Target, GTP pyrophosphokinase from Lactobacillus: MNIYGKYEPTLHQILDDFTTQLVNLNKSYQENYHENLFEHLNGRIKTQKSMIEKCQRKNLPVTPYSALRENRDSICVRIVCNFIDDIYTCINLIEKMSDIEIVTKKDYITNAKPNDYRSYHFIIFFPNFIF

Starting minibinder, 83 residues: NPPPAFFPTVYIYTGPPPRNYPPDQEARYISERMEDLIDRIQNLELKVLKGELSEEEYQETRRDMQDELEDMREEREEYERRQ

Computed backbone of the complex, before any changes:
């Protein structure tokens, strides 16, 4: 039995659906503006080994509840844009997707110094996948 | 117990995007981003000492960035397995 339990197929479905929407978003953007909104997209489901180790490190039970509700990184998607303005454009377009809700936004760009690592993190929620 | 819910985390960056190169080029891109992130994590403590971050903000930010670093490590391992 894996740590994701009966929800593992659902994780793969969510990842595939979301990344497909992102690919289509990029295609539509290129058709309208003749440039890519982003140049790199990778999505992953955290391995069972890594999620088990994370639960143990945090003193959480090794259960689907811990893996899916307590830890919010069972599905991770990385997007790389060419310019800072493209990041904010990407965020605005993702926010308009009809099947998601934004739970948390963290802007690690605005207060970054020159040469600093710059990223934007947000956690989304798919209400159509609640049981 | 409430049912599980699904909360994907999305990381969005700038920087030289990975080119469409063999997998070892993608691993190098991720390694460089990991170095940048490590540097930023190390500088968080300095911000606390300067009064630019509270201890609570520091711990939350450090945790978020360490989670991000762990994700980057897994992505790099994926690219390395393709070699």
């Amino acid at each position: 039995m894996n740590i994701y339990g009966k929800y593992e197929p659902t994780l793969h479905q969510i990842l595939d659906d979301f990344t497909t929407q992102l690919v289509n978003l990029n295609k539509s953007y290129q058709e309208n503006y003749h440039e890519n909104l982003f140049e790199h997209l990778n999505g992953r489901i955290k391995t069972q080994k890594s999620m088990i180790e994370k639960c143990q490190r945090k003193n959480l039970p090794v259960t689907p509840y811990s893996a899916l509700r307590e830890n919010r990184d069972s599905i991770c998607v990385r997007i790389v844009c060419n310019f800072i303005d493209d990041i904010y454009t990407c965020i605005n377009l993702i926010e308009k997707m009809s099947d998601i809700e934004i739970v948390t936004k963290k802007d690690y760009i605005t207060n970054a110094k020159p040469n600093d690592y710059r990223s934007y993190h947000f956690i989304i929620f798919f209400p159509n996948f609640i049981f | 117990n409430p049912p599980p819910a699904f909360f994907p985390t999305v990381y969005i960056y700038t920087g030289p995007p990975p080119r469409n190169y063999p997998p070892d080029q993608e691993a190098r891109y991720i390694s460089e981003r990991m170095e940048d992130l490590i540097d930023r994590i190390q500088n968080l403590e300095l911000k606390v000492l300067k009064g630019e971050l509270s201890e609570e903000e520091y711990q939350e930010t450090r945790r978020d960035m360490q989670d991000e670093l762990e994700d980057m490590r897994e992505e790099r391992e994926e690219y390395e397995r393709r070699q």

In the starting complex, the binder's strand paired with two target strands, around Val77 and Phe122. Its second helix presented acidic side chains to the target's Arg44, Lys46 and Arg78, and both helices touched target Tyr117. All structures and binding outcomes were computed, not measured.

## Trial 1: E68D

E68D was predicted to improve binding, and the variant became the current lead. In the second helix, Glu68 had hydrogen-bonded to target Tyr117 and His121. Asp68 kept Tyr117 and formed a salt bridge and a backbone hydrogen bond with target Arg78 as the binder repositioned. The shorter acid probably suited this arginine better.

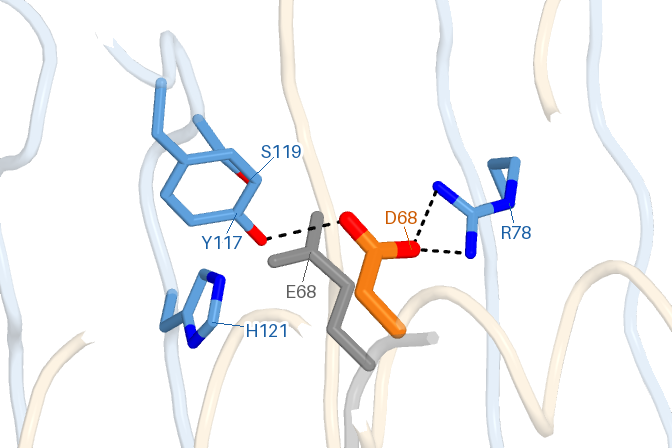
E68D near target Arg78, Tyr117 and His121, with the old side chain gray, the new one orange and target residues blue. The close-ups each come from a single predicted structure, whose polar contacts are dashed; only those that persist from model to model count as bonds in the text.

## Trial 2: L37P, N43H

With L37P and N43H, predicted binding came out far weaker than for the current lead. Both first-helix positions lost their target contacts, Leu37 with Tyr117 and Asn43 with Asn115 and Asp116, and the binder moved. Proline lacks a backbone NH and may have distorted the helix.

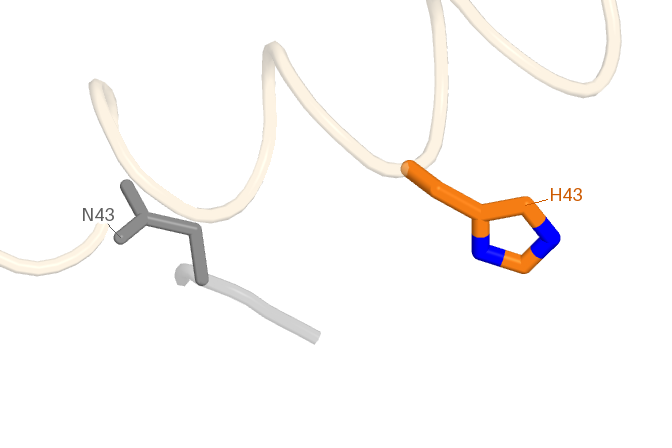
N43H, with the old binder laid onto the new pose and no target residue close enough to draw.

## Trial 3: Y29H

Grafting Y29H onto the current lead greatly loosened its predicted grip. In the first helix, Tyr29 had rested against target His40, whereas His29 hydrogen-bonded to target Arg78. The histidine may have disturbed that arginine's pairing with the binder's acids, although the contacts did not establish this.

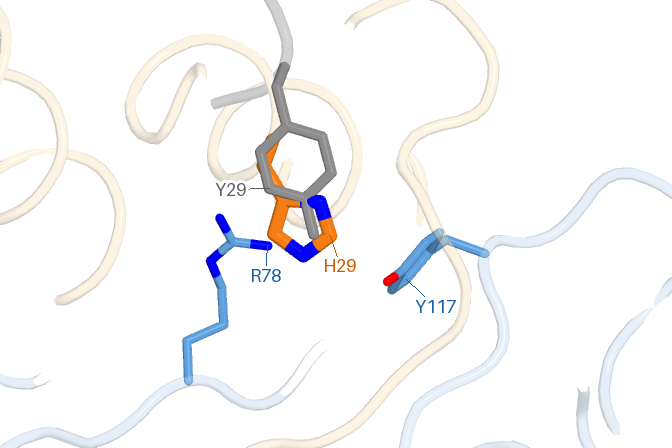
Y29H near target Arg78 and Tyr117, with the old binder laid onto the new pose.

## Trial 4: Y11N, T14N, T61W, D68R

Together, Y11N, T14N, T61W and D68R were predicted to impair binding severely. The strand's pairing slipped: Asn11 bonded to target Val77 and Ile79 instead of Ile75 and Val77, and Asn14 lost target Tyr120. Trp61 extended its helix's contact around target Tyr108. Arg68 gave up the salt bridge to target Arg78, a plausible cost that was not isolated.

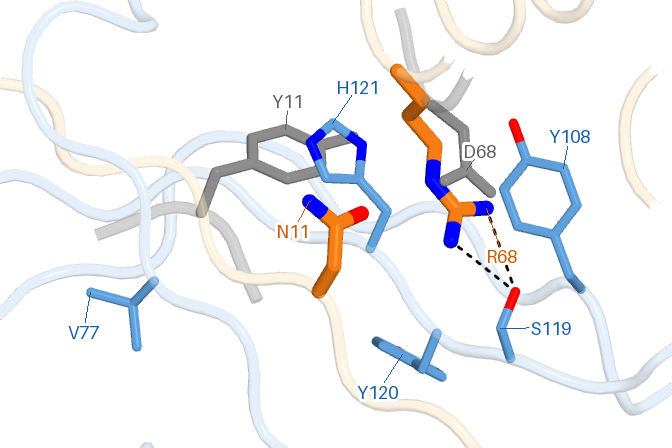
Y11N and D68R near target Val77, Ser119 and His121, with the old binder laid onto the new pose.

## Trial 5: E74L, E75D

With E74L and E75D, modelled binding came out much weaker than for the current lead. Glu74 had formed a salt bridge with target Arg44 and hydrogen bonds with Thr47 and Ser50, which leucine could not make. Asp75 traded target Arg78 for Arg44 and Lys46. This polar surface seemed to suit the two glutamates better.

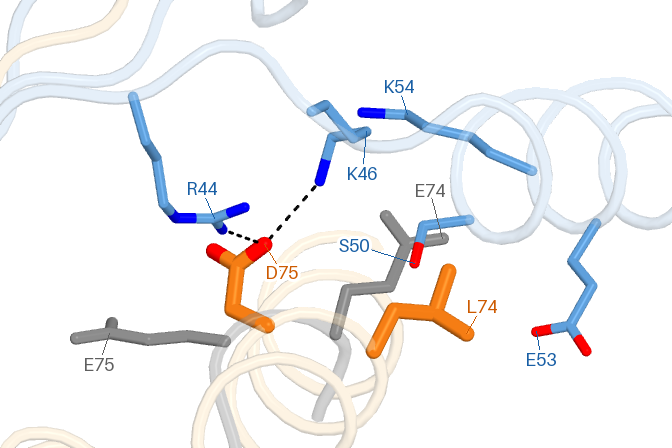
E74L and E75D near target Arg44, Lys46 and Ser50, with the old binder laid onto the new pose.

## Trial 6: Y11L, P16E, D67S, E70Y

Adding Y11L, P16E, D67S and E70Y sharply weakened the predicted grip. The substitutions removed the Tyr11 hydroxyl that bonded to target His121, the Pro16 ring beside target Arg118 and the Asp67 charge paired with target Lys54. Glu70 had lacked a consistent partner. The complex could not be modelled reliably, leaving the cause unresolved.

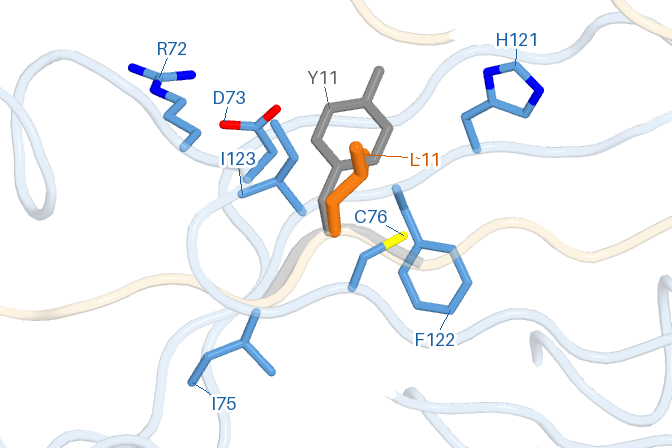
Y11L near target Asp73, His121 and Ile123.

## Trial 7: R33V

R33V was predicted to impair binding. In the first helix, Arg33 had sat near the like charge of target Arg78, while Val33 touched target Tyr117. This apparently favorable exchange did not explain the result. Valine's poor fit to helices, or the lost contact between binder Tyr29 and target His40, may have contributed.

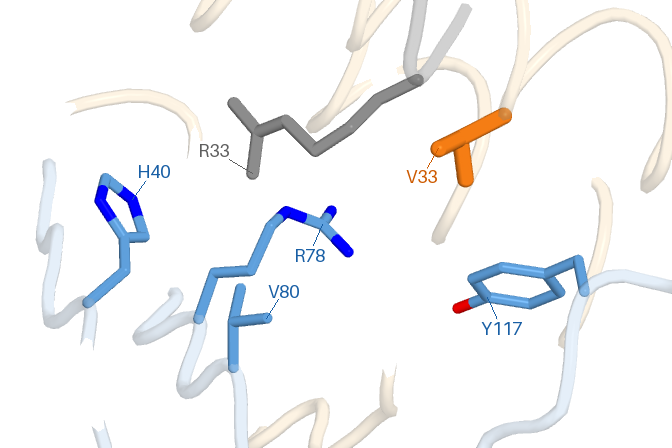
R33V near target His40, Arg78 and Tyr117.

## Trial 8: V10I, P17G

With V10I and P17G, predicted binding came out stronger than for the current lead, and both were carried forward. Ile10 stayed among the target's hydrophobic Phe18, Ile75, Ile124 and Phe126, gaining Ile14 but losing Val77. Just beyond the strand, Gly17 replaced proline's contacts with target Val80 and Asn82 by a backbone hydrogen bond to Cys81. Fuller packing, extended strand pairing or both could account for the gain.

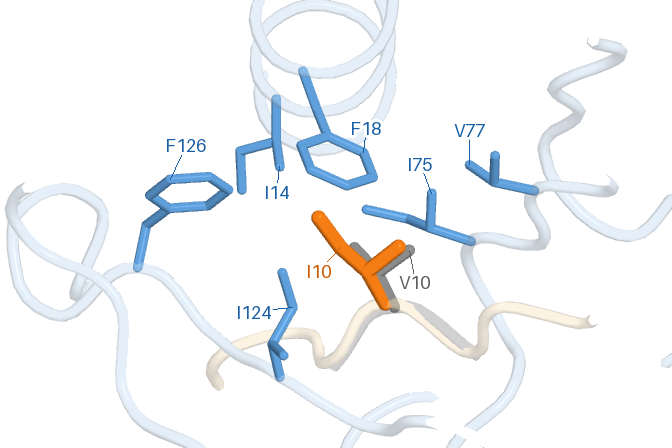
V10I among target Ile14, Phe18, Ile75, Ile124 and Phe126.

## Trial 9: I12F, T14L, M65K, D68Y

Grafting I12F, T14L, M65K and D68Y onto the current lead greatly loosened its modelled grip. On the strand, Phe12 and Leu14 reached further hydrophobic target residues, including Ile94 and Ile91 respectively. However, Lys65 only grazed target Tyr117, where methionine had nestled, and Tyr68 lost the salt bridge to target Arg78. These helix losses, or crowding along the strand, may have outweighed the added contact.

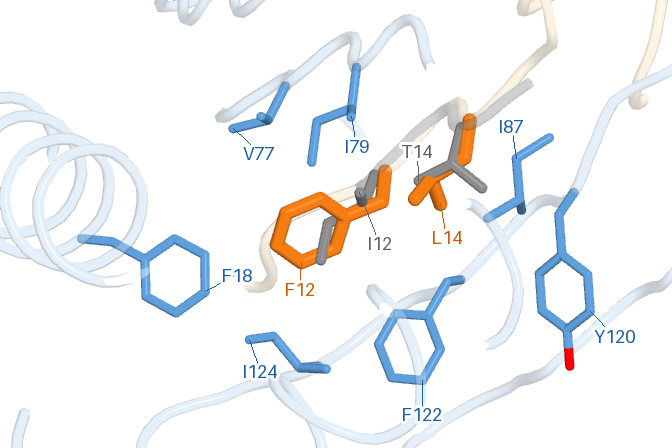
I12F and T14L near target Phe18, Ile79, Ile87 and Phe122.

## Trial 10: A5L, Y13W, D71R, R73K

A5L, Y13W, D71R and R73K together made little predicted difference to binding and were not retained. Leu5 reached target Ile130, and Trp13 kept the strand pairing while hydrogen-bonding to target Tyr117. Arg71 exchanged salt bridges with target Arg44 and Arg78 for one with Asp73. Position 73 had little contact before or after. Gains and losses may have cancelled.

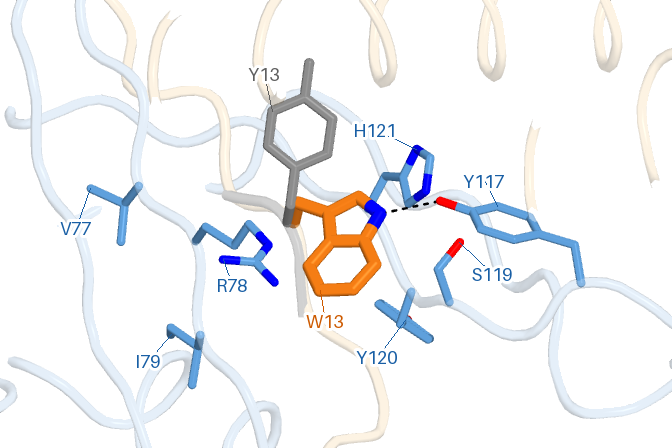
Y13W near target Arg78, Tyr117 and Ser119.

## Trial 11: P3Y, F7I, I12L, Y79N

With P3Y, F7I, I12L and Y79N, computed binding came out far weaker than for the current lead. In the N-terminal loop, Tyr3 traded target Arg69, Val103 and Phe125 for Ile130, and Ile7 lost target Phe125 and Phe131. Leu12 no longer reached target Phe18 or Ile124, and Asn79 lost the hydrogen bond to target His40. The losses probably accumulated.

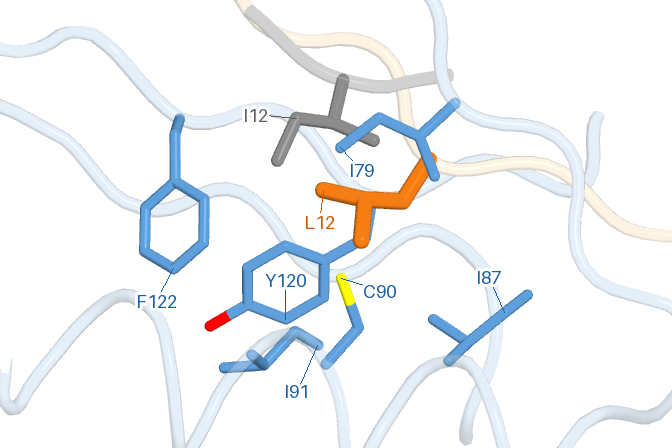
I12L near target Ile79, Ile87 and Phe122, with the old binder laid onto the new pose.

## Trial 12: N20E, M72S

Adding N20E and M72S markedly loosened the predicted grip. Loop residue Asn20 had only brushed target Glu39, while Met72 had lain against target Arg78. Neither replacement held a contact, and the binder settled differently. Repulsion from Glu39 and the loss of methionine's bulk were both plausible causes.

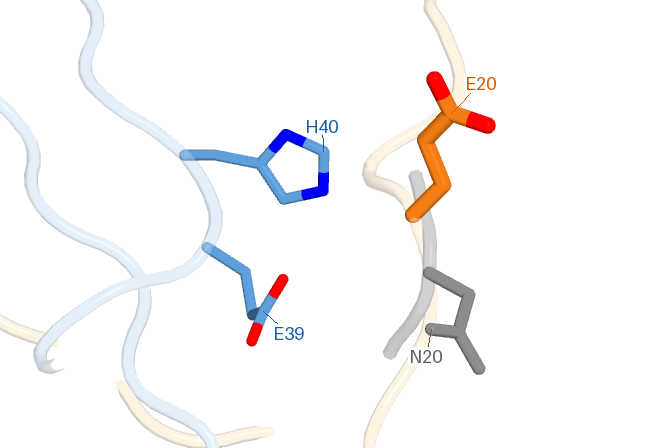
N20E near target Glu39 and His40.

## Trial 13: N43H

N43H alone was predicted to leave binding about unchanged and was not kept. His43 still touched target Asn115, and its hydrogen bond moved from that residue's backbone to Asp116. This tolerance pointed to L37P as the likelier cause in trial 2, although the lead had since changed.

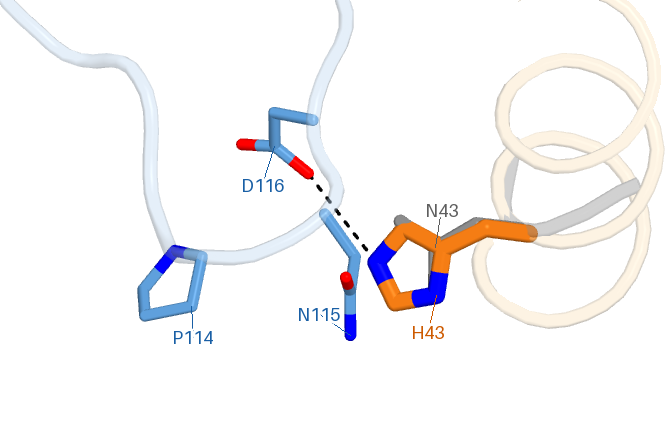
N43H near target Pro114, Asn115 and Asp116.

## Trial 14: I12V, E75R

With I12V and E75R, predicted binding came out much weaker than for the current lead. No dependable arrangement of the complex emerged. Valine shortened a side chain lying among target Phe18, Ile79, Phe122 and Ile124, and arginine reversed a charge that had paired with target Arg78. Either could have been responsible.

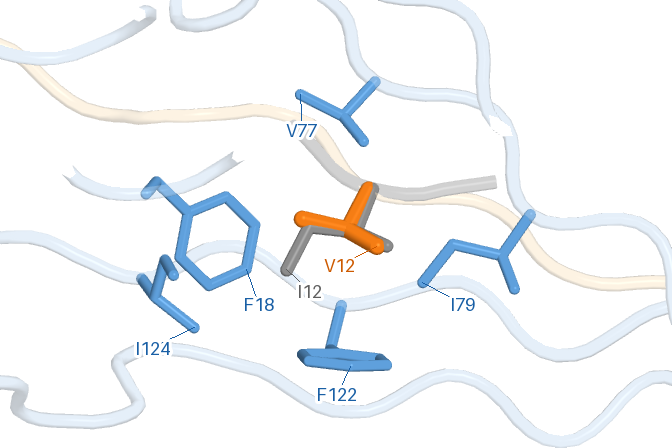
I12V near target Phe18, Ile79, Phe122 and Ile124.

## Trial 15: D71N

Grafting D71N onto the current lead left its predicted grip essentially unchanged, and it was not adopted. Asn71 hydrogen-bonded to target Lys46 in place of the salt bridges to Arg44 and Arg78. As in trial 10, this acid appeared dispensable, perhaps because neighboring acids served the same basic patch.

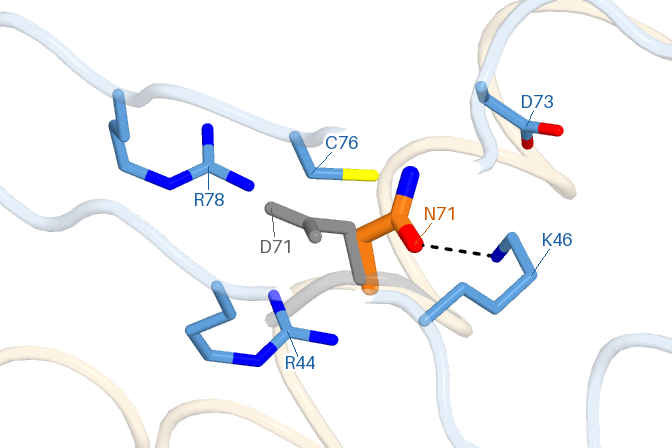
D71N near target Arg44, Lys46 and Arg78.

## Trial 16: A5L, F7R, Y11N, T14G

A5L, F7R, Y11N and T14G were predicted to improve binding, and all four entered the current lead. Leu5 reached target Ile130, and Arg7 added a salt bridge to target Glu101 while still touching Phe125. Asn11 and Gly14 lost some side-chain contacts but kept their backbone pairing. Binder Phe6 and Pro8 gained backbone bonds to target Phe131 and Phe126, so a better-anchored loop may explain the improvement. No substitution was isolated.

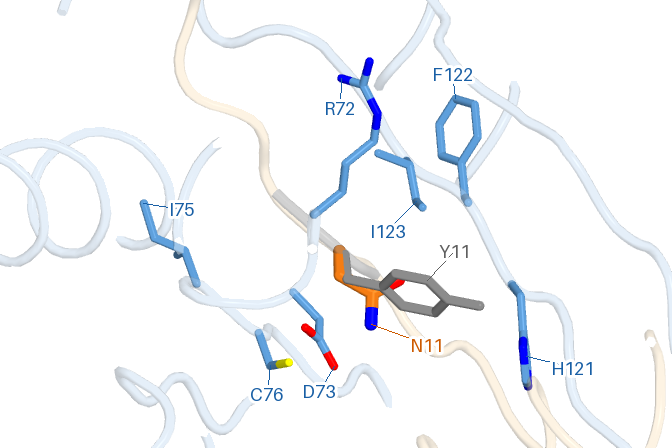
Y11N near target Asp73, Cys76 and Ile123.

## Trial 17: G15V, R40W, E60W, D68Q

With G15V, R40W, E60W and D68Q, modelled binding came out far weaker than for the current lead. The binder docked differently, with Val15 pairing with target Ile124 and Phe126 instead of Ile79 and Cys81. Trp40 lost arginine's hydrogen bonds to the backbone of target Tyr108 and Tyr117. Trp60 and Gln68 lost salt bridges to target Lys106 and Arg78 respectively. Valine may not have fitted the glycine's site, but the effects could not be separated.

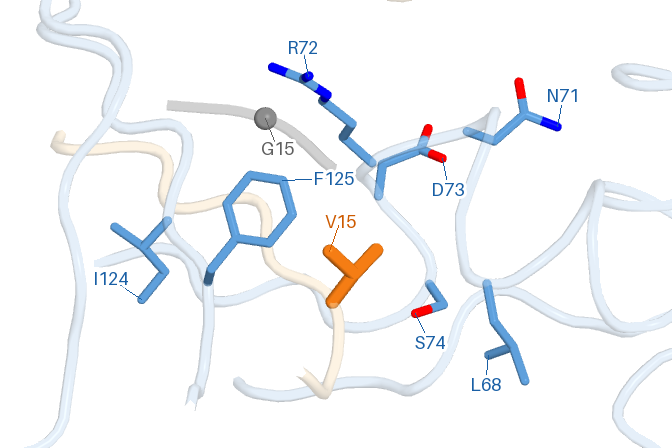
G15V near target Leu68, Arg72, Ile124 and Phe125, with the old binder laid onto the new pose.

## Final design and target preferences

The best design came from trial 16 and carried A5L, F7R, V10I, Y11N, T14G, P17G and E68D. Its interface was modelled with confidence, and its predicted binding far exceeded that of the starting design.

Final sequence: NPPPLFRPTINIYGGPGPRNYPPDQEARYISERMEDLIDRIQNLELKVLKGELSEEEYQETRRDMQDDLEDMREEREEYERRQ

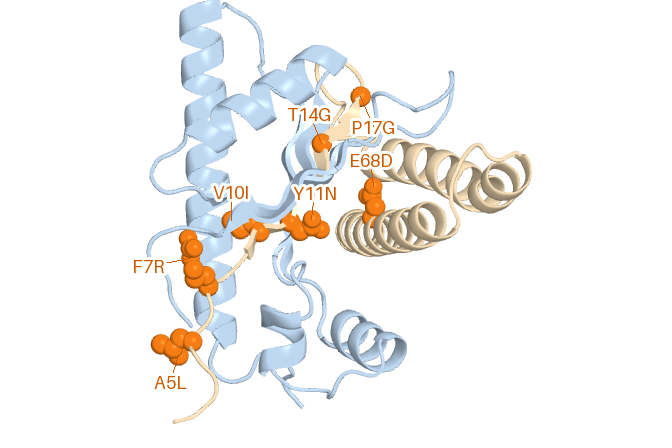
The final complex, with the target pale blue, the binder pale orange and side chains that differ from the start as orange spheres.

The predictions favored a binder strand paired with target strands on both sides, with isoleucines at positions 10 and 12 against the hydrophobic surface around target Phe18 and Ile124. Small residues at 11 and 14 were compatible with this pairing, and glycines at 15 and 17 continued it to target Cys81. In the preceding loop, the best design placed leucine at 5 against target Ile130 and arginine at 7 against Glu101.

In the helices, the clearest predicted preference was aspartate at 68, facing target Arg78 and Tyr117. Tyr29 was favored over histidine and Arg33 over valine, whereas positions 43 and 71 tolerated change. Evidence from combined substitutions also supported keeping Met72, Glu74 and Glu75. With the same caveat, the predictions argued against proline at 37, removing the charge at 68, replacing Ile12 and branching at 15.